# Editing a minibinder against a gamma-glutamylcyclotransferase family protein

The target is a gamma-glutamylcyclotransferase family protein from an unclassified Thiomicrorhabdus.

Target sequence: MNLFTYGSLMFPEVWQRVVRGNYASRKAYVSGMRRFAVKDELYPAVVEGKVEDRVDGVLYGGLNESDLMLLDVFEGDQYVRQTVTVTLEGGETTQAEVYVFKAQFRNLLEDRDWDAGQFGLQYLQEFIQREKDNFDLSRID

Starting binder sequence: DDERRRRRRRIRRRLERMSPRQLLRLLFFRVRDFRDRRRTEESLKEVREVMDLVRVLLYEKGFDRDYLRAIMRIMEEMVEEEFEELF

Co-folded model of the target and the binder:
């Protein structure tokens, strides 16, 4: 199973915390989708867009079923996996899964693109820390 | 052990309010946090207590039993792999 990523999972620091296996990665893009920042979050979402819309990302190949289950847990209830055609460098196409934001949550999207470069330079460590803090049971006292 | 029982009761009260997906995400991050933090027998006991509570709560909430069995097996494998690397 191939997975196209367009957000935090493009970064090894996040990817390696979710999956157990090692997977080759390649640059890719998907047409007909748009990426948006999610309100009050450091991560993005994609939805269907116009035919000229494009999202750049990273394709991981050969994922096993257990790692897909872990990715499903990581992504949560706001996303659903869909099969899409992705285009690799050089024009080759292949099929991949992508996490698409559910229609009922579109009101949580900001009308701006998510800046992957800014995320990697400025927000990656905060993203990881927020995930740790949100489930820190020591704060139940 | 009285302190442990009080902590377990407090944890259960928080977890009871969470949705099935929130419970699974919480467990996932506790397992990965166990890997990233000081790995001790006490932290192993803590993560296993959370696993037991999440399993029970998801069962009580009517979560798909086959999926629950599969995901809990994966989580248990991750905990045991991380602990064995230390000892």

All structures and binding effects described here were predicted by computation, and none was measured in a laboratory.

## R25K/D33E

In the binder's second helix, Arg25 packed against target Val73 and Phe135, hydrogen-bonded to the Phe74 backbone and formed a salt bridge with Glu131. Binder Asp33 had no steady contact.

Predicted binding was improved, and this variant became the incumbent, the design to beat. Lys25 kept all of those contacts except Val73, while Glu33 still lacked a steady partner. Lysine may offer the same charge with a slimmer tip, but neither edit could be credited alone.

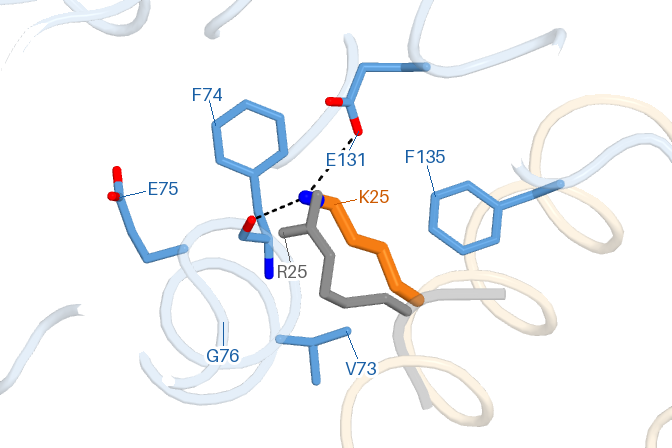
R25K near target Val73, Phe74, Glu131 and Phe135, with the old side chain gray, the new one orange and target residues blue. These views use one predicted model apiece and draw its polar contacts as dashes; the text goes by what most predictions agree on, which may be fewer bonds.

## Y67V/A70F

Tyr67 and Ala70, in the binder's fourth helix, both rested on target Met69. The variant was predicted to bind far worse and was dropped. No reliable pose emerged, so any explanation is tentative: valine may have left a gap, or phenylalanine may have been too large for alanine's place.

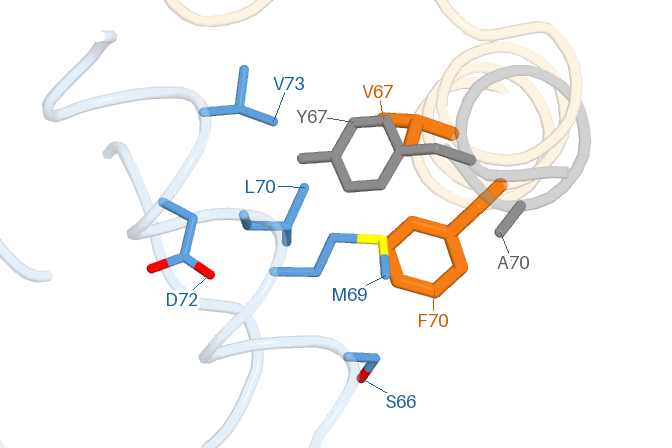
Y67V/A70F with target Ser66, Met69, Leu70 and Val73.

## K25H/E33L

Binder Lys25 engaged target Phe74, Glu131 and Phe135, whereas Glu33 had no regular partner. Predicted affinity was lower, so the incumbent stayed.

His25 hydrogen-bonded to Glu131 and the Phe74 backbone but lost the salt bridge and the Phe135 contact. Leu33 packed against target Arg17. A shorter, mostly neutral histidine may have been a weak substitute for lysine.

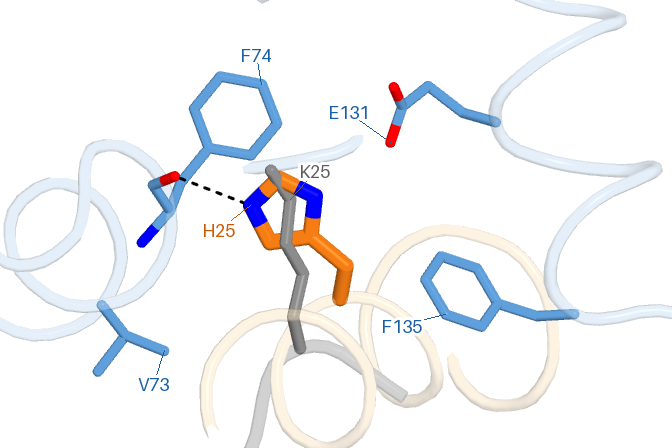
K25H with target Val73, Phe74, Glu131 and Phe135.

## L15Y/F28M

Leu15, in the binder's first helix, only grazed target Leu137. Phe28, in the second, lay against target Val18, Leu70 and Val73. The pair was rejected as a much poorer predicted binder.

Tyr15 packed on Leu137, while Met28 exchanged Val18 for Phe74. Binder Leu26 lost Leu137, and binder Met78 lost Leu70. The tyrosine may have displaced Leu26, though this variant could not separate the edits.

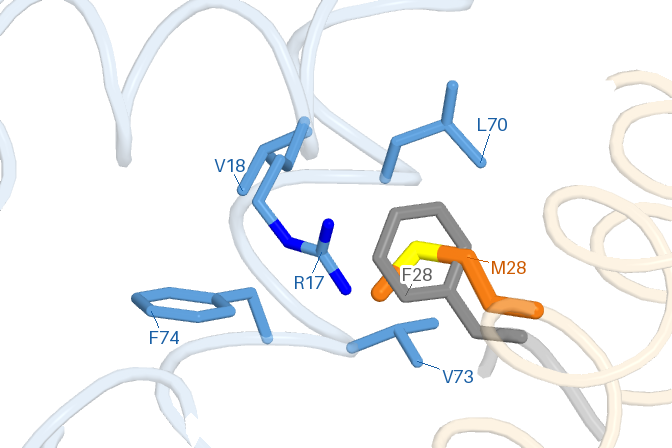
F28M with target Val18, Leu70, Val73 and Phe74.

## S19H/L24Y

Binder Ser19, in a loop, brushed target Asp77, and Leu24, in the second helix, packed on target Val73. Predicted binding was sharply reduced, and neither edit was kept.

His19 remained marginal, Tyr24 hardly reached Val73, and binder Lys25 lost its salt bridge. The long aromatic side chain may have fitted this small hydrophobic contact less well than leucine.

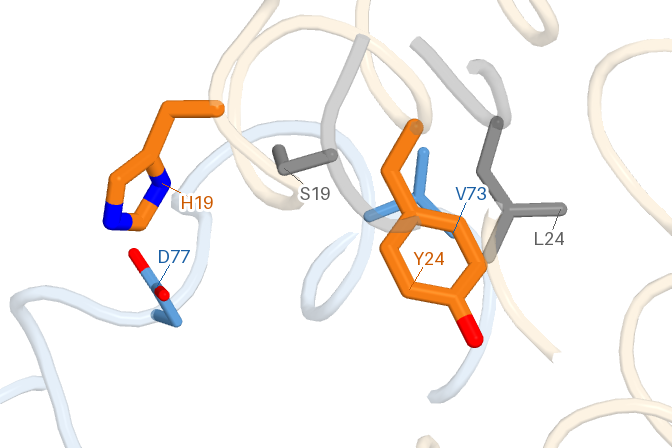
S19H/L24Y with target Val73 and Asp77.

## F29Y/I74V

Binder Phe29, in the second helix, leaned on target Glu131 and Phe135. Ile74, in the fourth, touched target Ser66, Met69 and Leu70. Predicted binding was essentially unchanged, and the incumbent stood.

Tyr29 added a hydrogen bond to Glu131, while the smaller Val74 lost Met69. These effects may have cancelled, or both may have been minor.

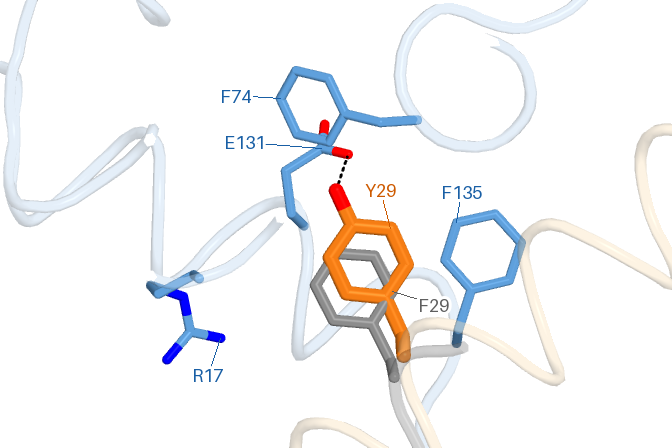
F29Y with target Glu131 and Phe135.

## R21N/K25M

Arg21, in the binder's second helix, packed on target Gly76 and Asp77 and formed a salt bridge with the latter. Binder Lys25 paired with target Glu131 and the Phe74 backbone. Predicted affinity was far lower, and the variant was discarded.

The binder shifted, bringing Asn21 to target Glu41 and Tyr43, and Met25 to Phe74 and Phe127. Removing both positive charges plausibly released the helix from the acidic residues that had helped position it.

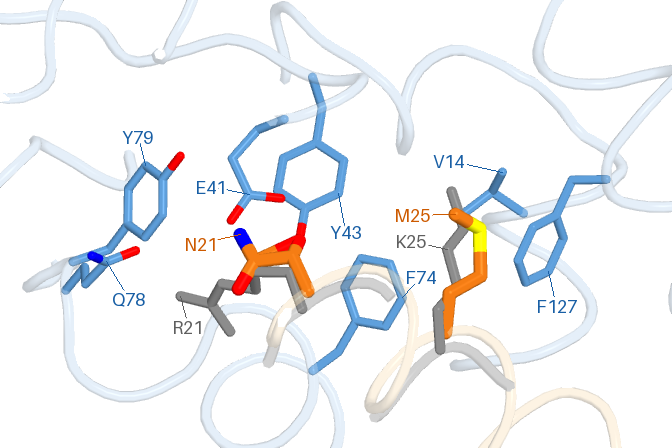
R21N/K25M with target Glu41, Tyr43, Phe74 and Phe127, the old binder overlaid on the new pose.

## F28M/F29G

Binder Phe28 covered target Val18, Leu70 and Val73, and Phe29 met Glu131 and Phe135. With both rings gone, predicted affinity was about the same, so the incumbent was retained.

Met28 packed on Leu70, Val73 and Phe74, while Gly29 scarcely touched Phe135. Binder Lys25 lost its salt bridge, and binder Ile11 and Arg30 gained contacts with target Ile140 and Leu137, respectively. Neither ring seemed essential, which made L15Y the likelier cause of the L15Y/F28M setback.

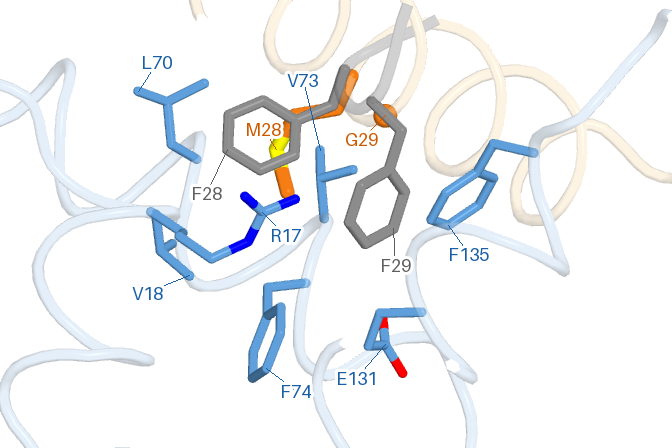
F28M/F29G with target Leu70, Val73, Phe74 and Phe135.

## R14K/A70I

Arg14, in the binder's first helix, lay along target Leu137 and Ile140, and binder Ala70 touched target Met69. This variant was a poorer predicted binder and was set aside.

Lys14 packed on Ile140 and hydrogen-bonded to its backbone, but both it and binder Leu26 lost Leu137. Ile70 still touched only Met69. As with A70F, extra bulk at position 70 may have been unwelcome, though neither substitution was tested alone.

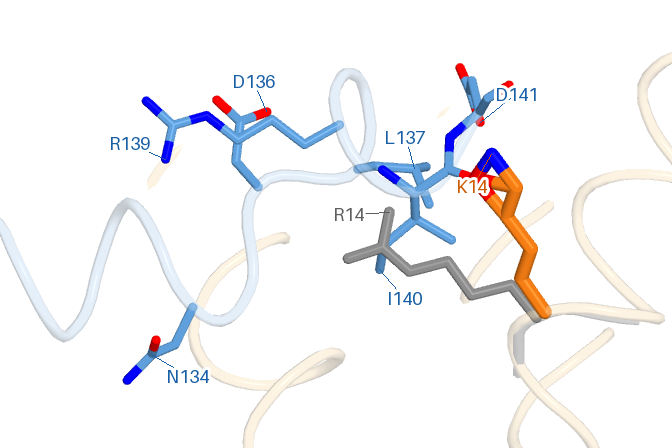
R14K with target Leu137, Ile140 and Asp141.

## R10K/K25I

Arg10, in the binder's first helix, made only a glancing contact with target Asp141. Binder Lys25 bridged target Phe74, Glu131 and Phe135. Predicted binding was greatly reduced, and the edits were not adopted.

The model found no trustworthy pose. K25I was the stronger suspect, since isoleucine has neither the reach nor the polar tip of lysine, whereas R10K conserved charge at a peripheral site.

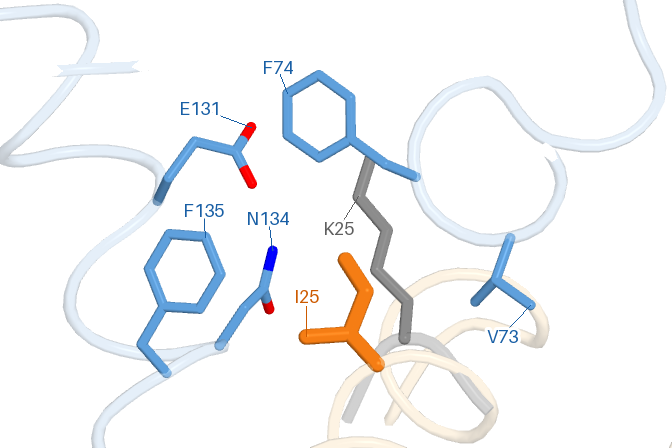
K25I with target Phe74, Glu131 and Phe135.

## F28L/F29Y

Binder Phe28 sat on target Val18, Leu70 and Val73, beside Phe29 on Glu131 and Phe135. The variant was predicted to bind about as well as the incumbent and did not replace it.

Leu28 held only Val73, while Tyr29 extended its packing to target Lys132. Binder Arg32 no longer lay close to the like-charged target Arg17, which may have offset the lost packing.

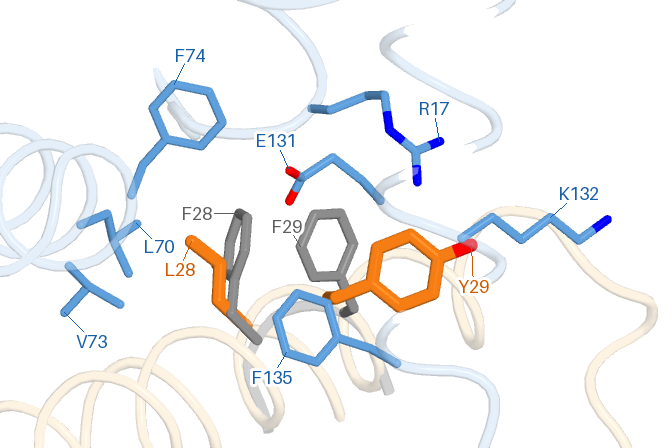
F28L/F29Y with target Val73, Glu131, Lys132 and Phe135.

## M18R/I71F

Binder Met18, in a loop, packed on target Phe135, and Ile71, in the fourth helix, on target Met69 and Val73. Predicted affinity was higher, making this the new incumbent.

Phe71 kept the same partners, while Arg18 only skimmed Phe135. Binder Arg30 gained target Leu137, and binder Met78 lost Leu70. The broader ring may have covered Met69 and Val73 more fully, although M18R could also have contributed.

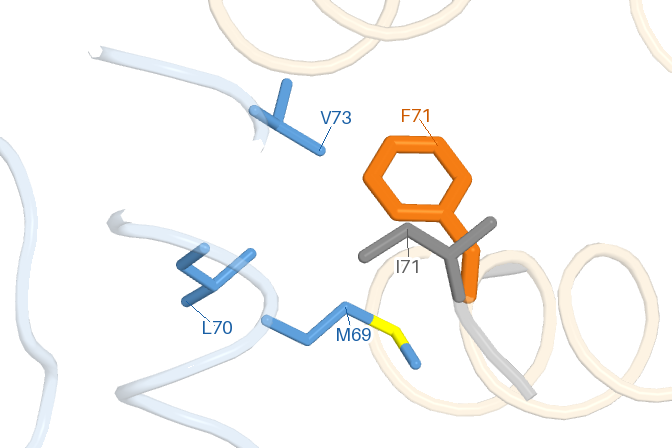
I71F with target Met69, Leu70 and Val73.

## R10A/L15K

Binder Arg10 was barely within reach of target Asp141, and Leu15 had no stable contact. Predicted binding was effectively unchanged, and the edits were left behind.

Ala10 had no steady partner, and Lys15 packed on target Leu137. At target Asp77, a hydrogen bond from binder Ser19 replaced the salt bridge from Arg21. Arg10 thus appeared dispensable, adding to the suspicion that K25I had caused the earlier loss of pose.

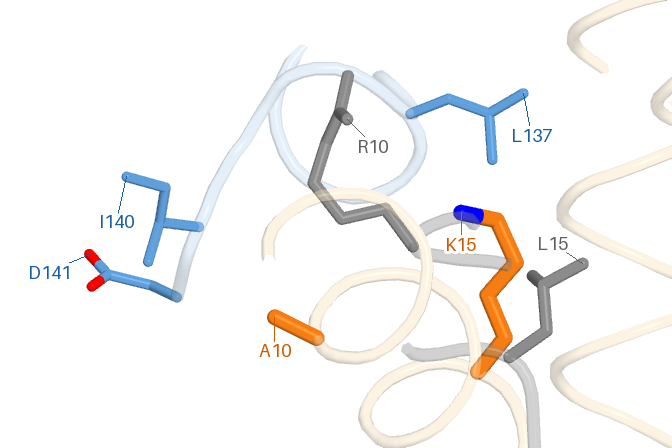
R10A/L15K with target Leu137, Ile140 and Asp141.

## F28W/I74A

Binder Phe28 and Ile74 shared target Leu70, with Phe28 also on Val18 and Val73, and Ile74 on Ser66. A much poorer predicted binder resulted, and the incumbent remained.

No dependable pose was obtained. Tryptophan may have overfilled a site that had accepted methionine and leucine, or alanine may have removed packing that valine had preserved.

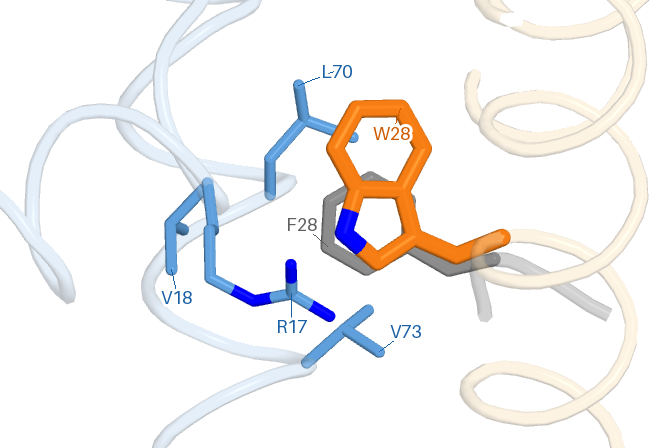
F28W with target Val18, Leu70 and Val73.

## F71L/E81R

Binder Phe71 covered target Met69 and Val73, and Glu81, further along the fourth helix, formed a salt bridge with target Arg20. The variant was predicted to bind much worse and was rejected.

Leu71 kept both partners, but Arg81 put a positive charge beside Arg20. Turning attraction into repulsion was the most evident explanation, with the smaller residue at 71 possibly adding to the cost.

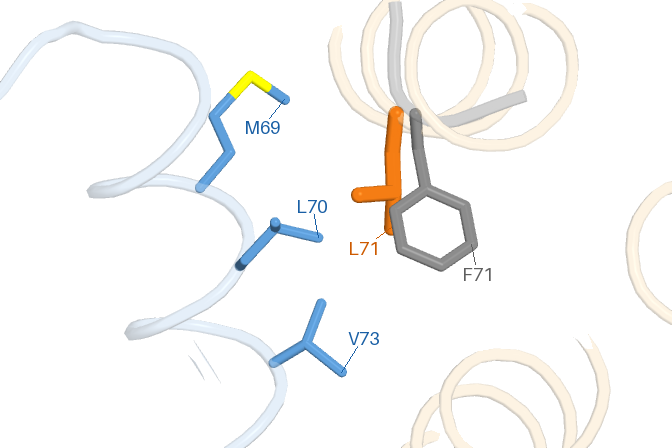
F71L with target Met69, Leu70 and Val73.

## I11E/F71V

Ile11, in the binder's first helix, lightly touched target Ile140, while binder Phe71 packed on target Met69 and Val73. Predicted binding was reduced, so Ile11 and Phe71 stayed.

Glu11 found no steady partner, and Val71 hardly reached either target residue. This fitted a preference for a large hydrophobic side chain at 71, although the added negative charge may also have mattered.

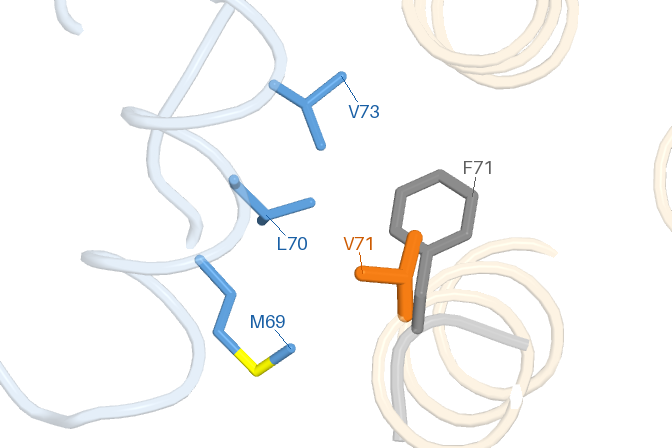
F71V with target Met69, Leu70 and Val73.

## R14K/F29V

Binder Arg14 now packed on target Ile140 and formed a salt bridge with Asp141. Binder Phe29 still rested on target Glu131 and Phe135. The variant was a better predicted binder and took over as incumbent.

Lys14 kept Ile140 and traded the salt bridge for a hydrogen bond to the Leu137 backbone. Val29 retained its predecessor's partners. Binder Arg30 gained a hydrogen bond to the Phe135 backbone, and Glu33 packed on target Lys132, although Arg30 and Val50 lost Leu137. The smaller valine may have let its neighbors settle closer. R14K had fared differently alongside A70I, so its own contribution remained uncertain.

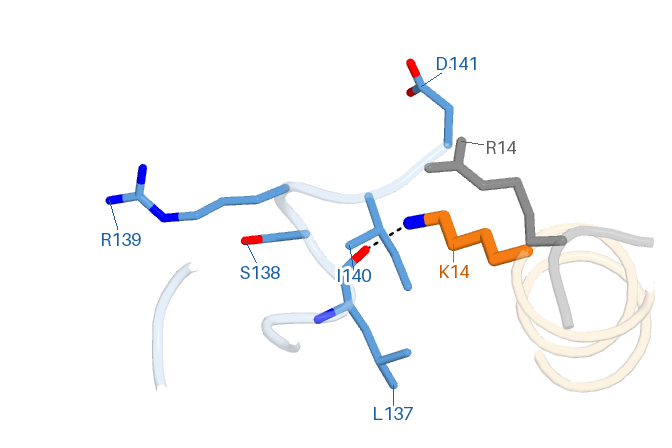
R14K with target Leu137, Ile140 and Asp141.

## K14R/L26V

Binder Lys14 held the target's Leu137 backbone and Ile140, and Leu26, in the second helix, packed on target Phe135. Predicted affinity was lower, leaving the incumbent in place.

Arg14 packed on Ile140 and Asp141 without the backbone bond, and Val26 touched Phe135 and Leu137. Binder Lys25 regained its salt bridge with target Glu131, but Val29 and Arg32 lost that residue, and Arg30 lost its backbone bond. Either edit could have disturbed this network.

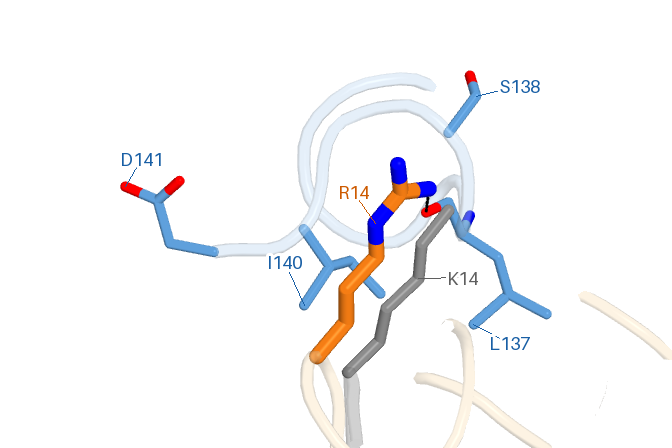
K14R with target Leu137, Ile140 and Asp141.

## What the predictions favor

The best design carried R14K/M18R/R25K/F29V/D33E/I71F. It had a confidently modelled interface and was predicted to bind far better than the start.

Final binder sequence: DDERRRRRRRIRRKLERRSPRQLLKLLFVRVREFRDRRRTEESLKEVREVMDLVRVLLYEKGFDRDYLRAFMRIMEEMVEEEFEELF

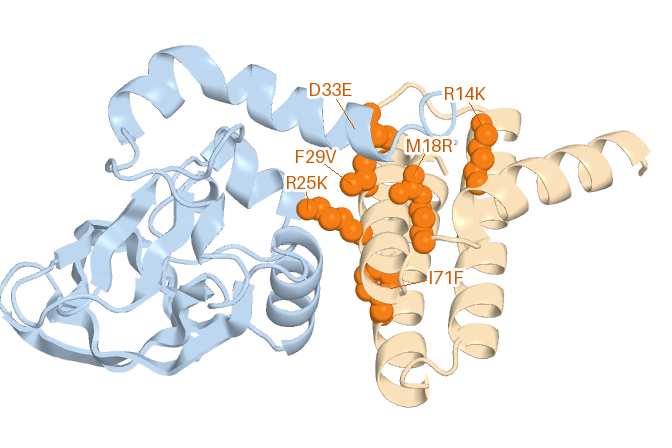
The final complex, with the target pale blue, the binder pale orange and side chains that differ from the start as orange spheres.

The predictions favored hydrophobic coverage of target Met69, Leu70 and Val73 by the binder's second and fourth helices. That meant leucine at 24, phenylalanine at 71, and isoleucine or valine at 74, with Tyr67 and a small Ala70 alongside. Position 28 accepted phenylalanine, methionine or leucine. Near target Phe135, Leu26 was retained and position 29 needed no ring.

Around that patch, the models favored long polar side chains able to reach the target's backbone: Lys25 to Phe74, Lys14 to Leu137 and Arg30 to Phe135. Acidic binder residues matched the target's positive charges, with Glu33 facing Arg17 and Lys132, Asp36 facing Arg17, and Glu77 and Glu81 facing Arg20.

Because edits came in pairs, the warnings are inferences. The predictions argued against losing the positive charge at binder position 25, putting one at 81, shrinking 71, shrinking 74 to alanine, enlarging 70, or introducing tyrosine at 15 or 24 or tryptophan at 28.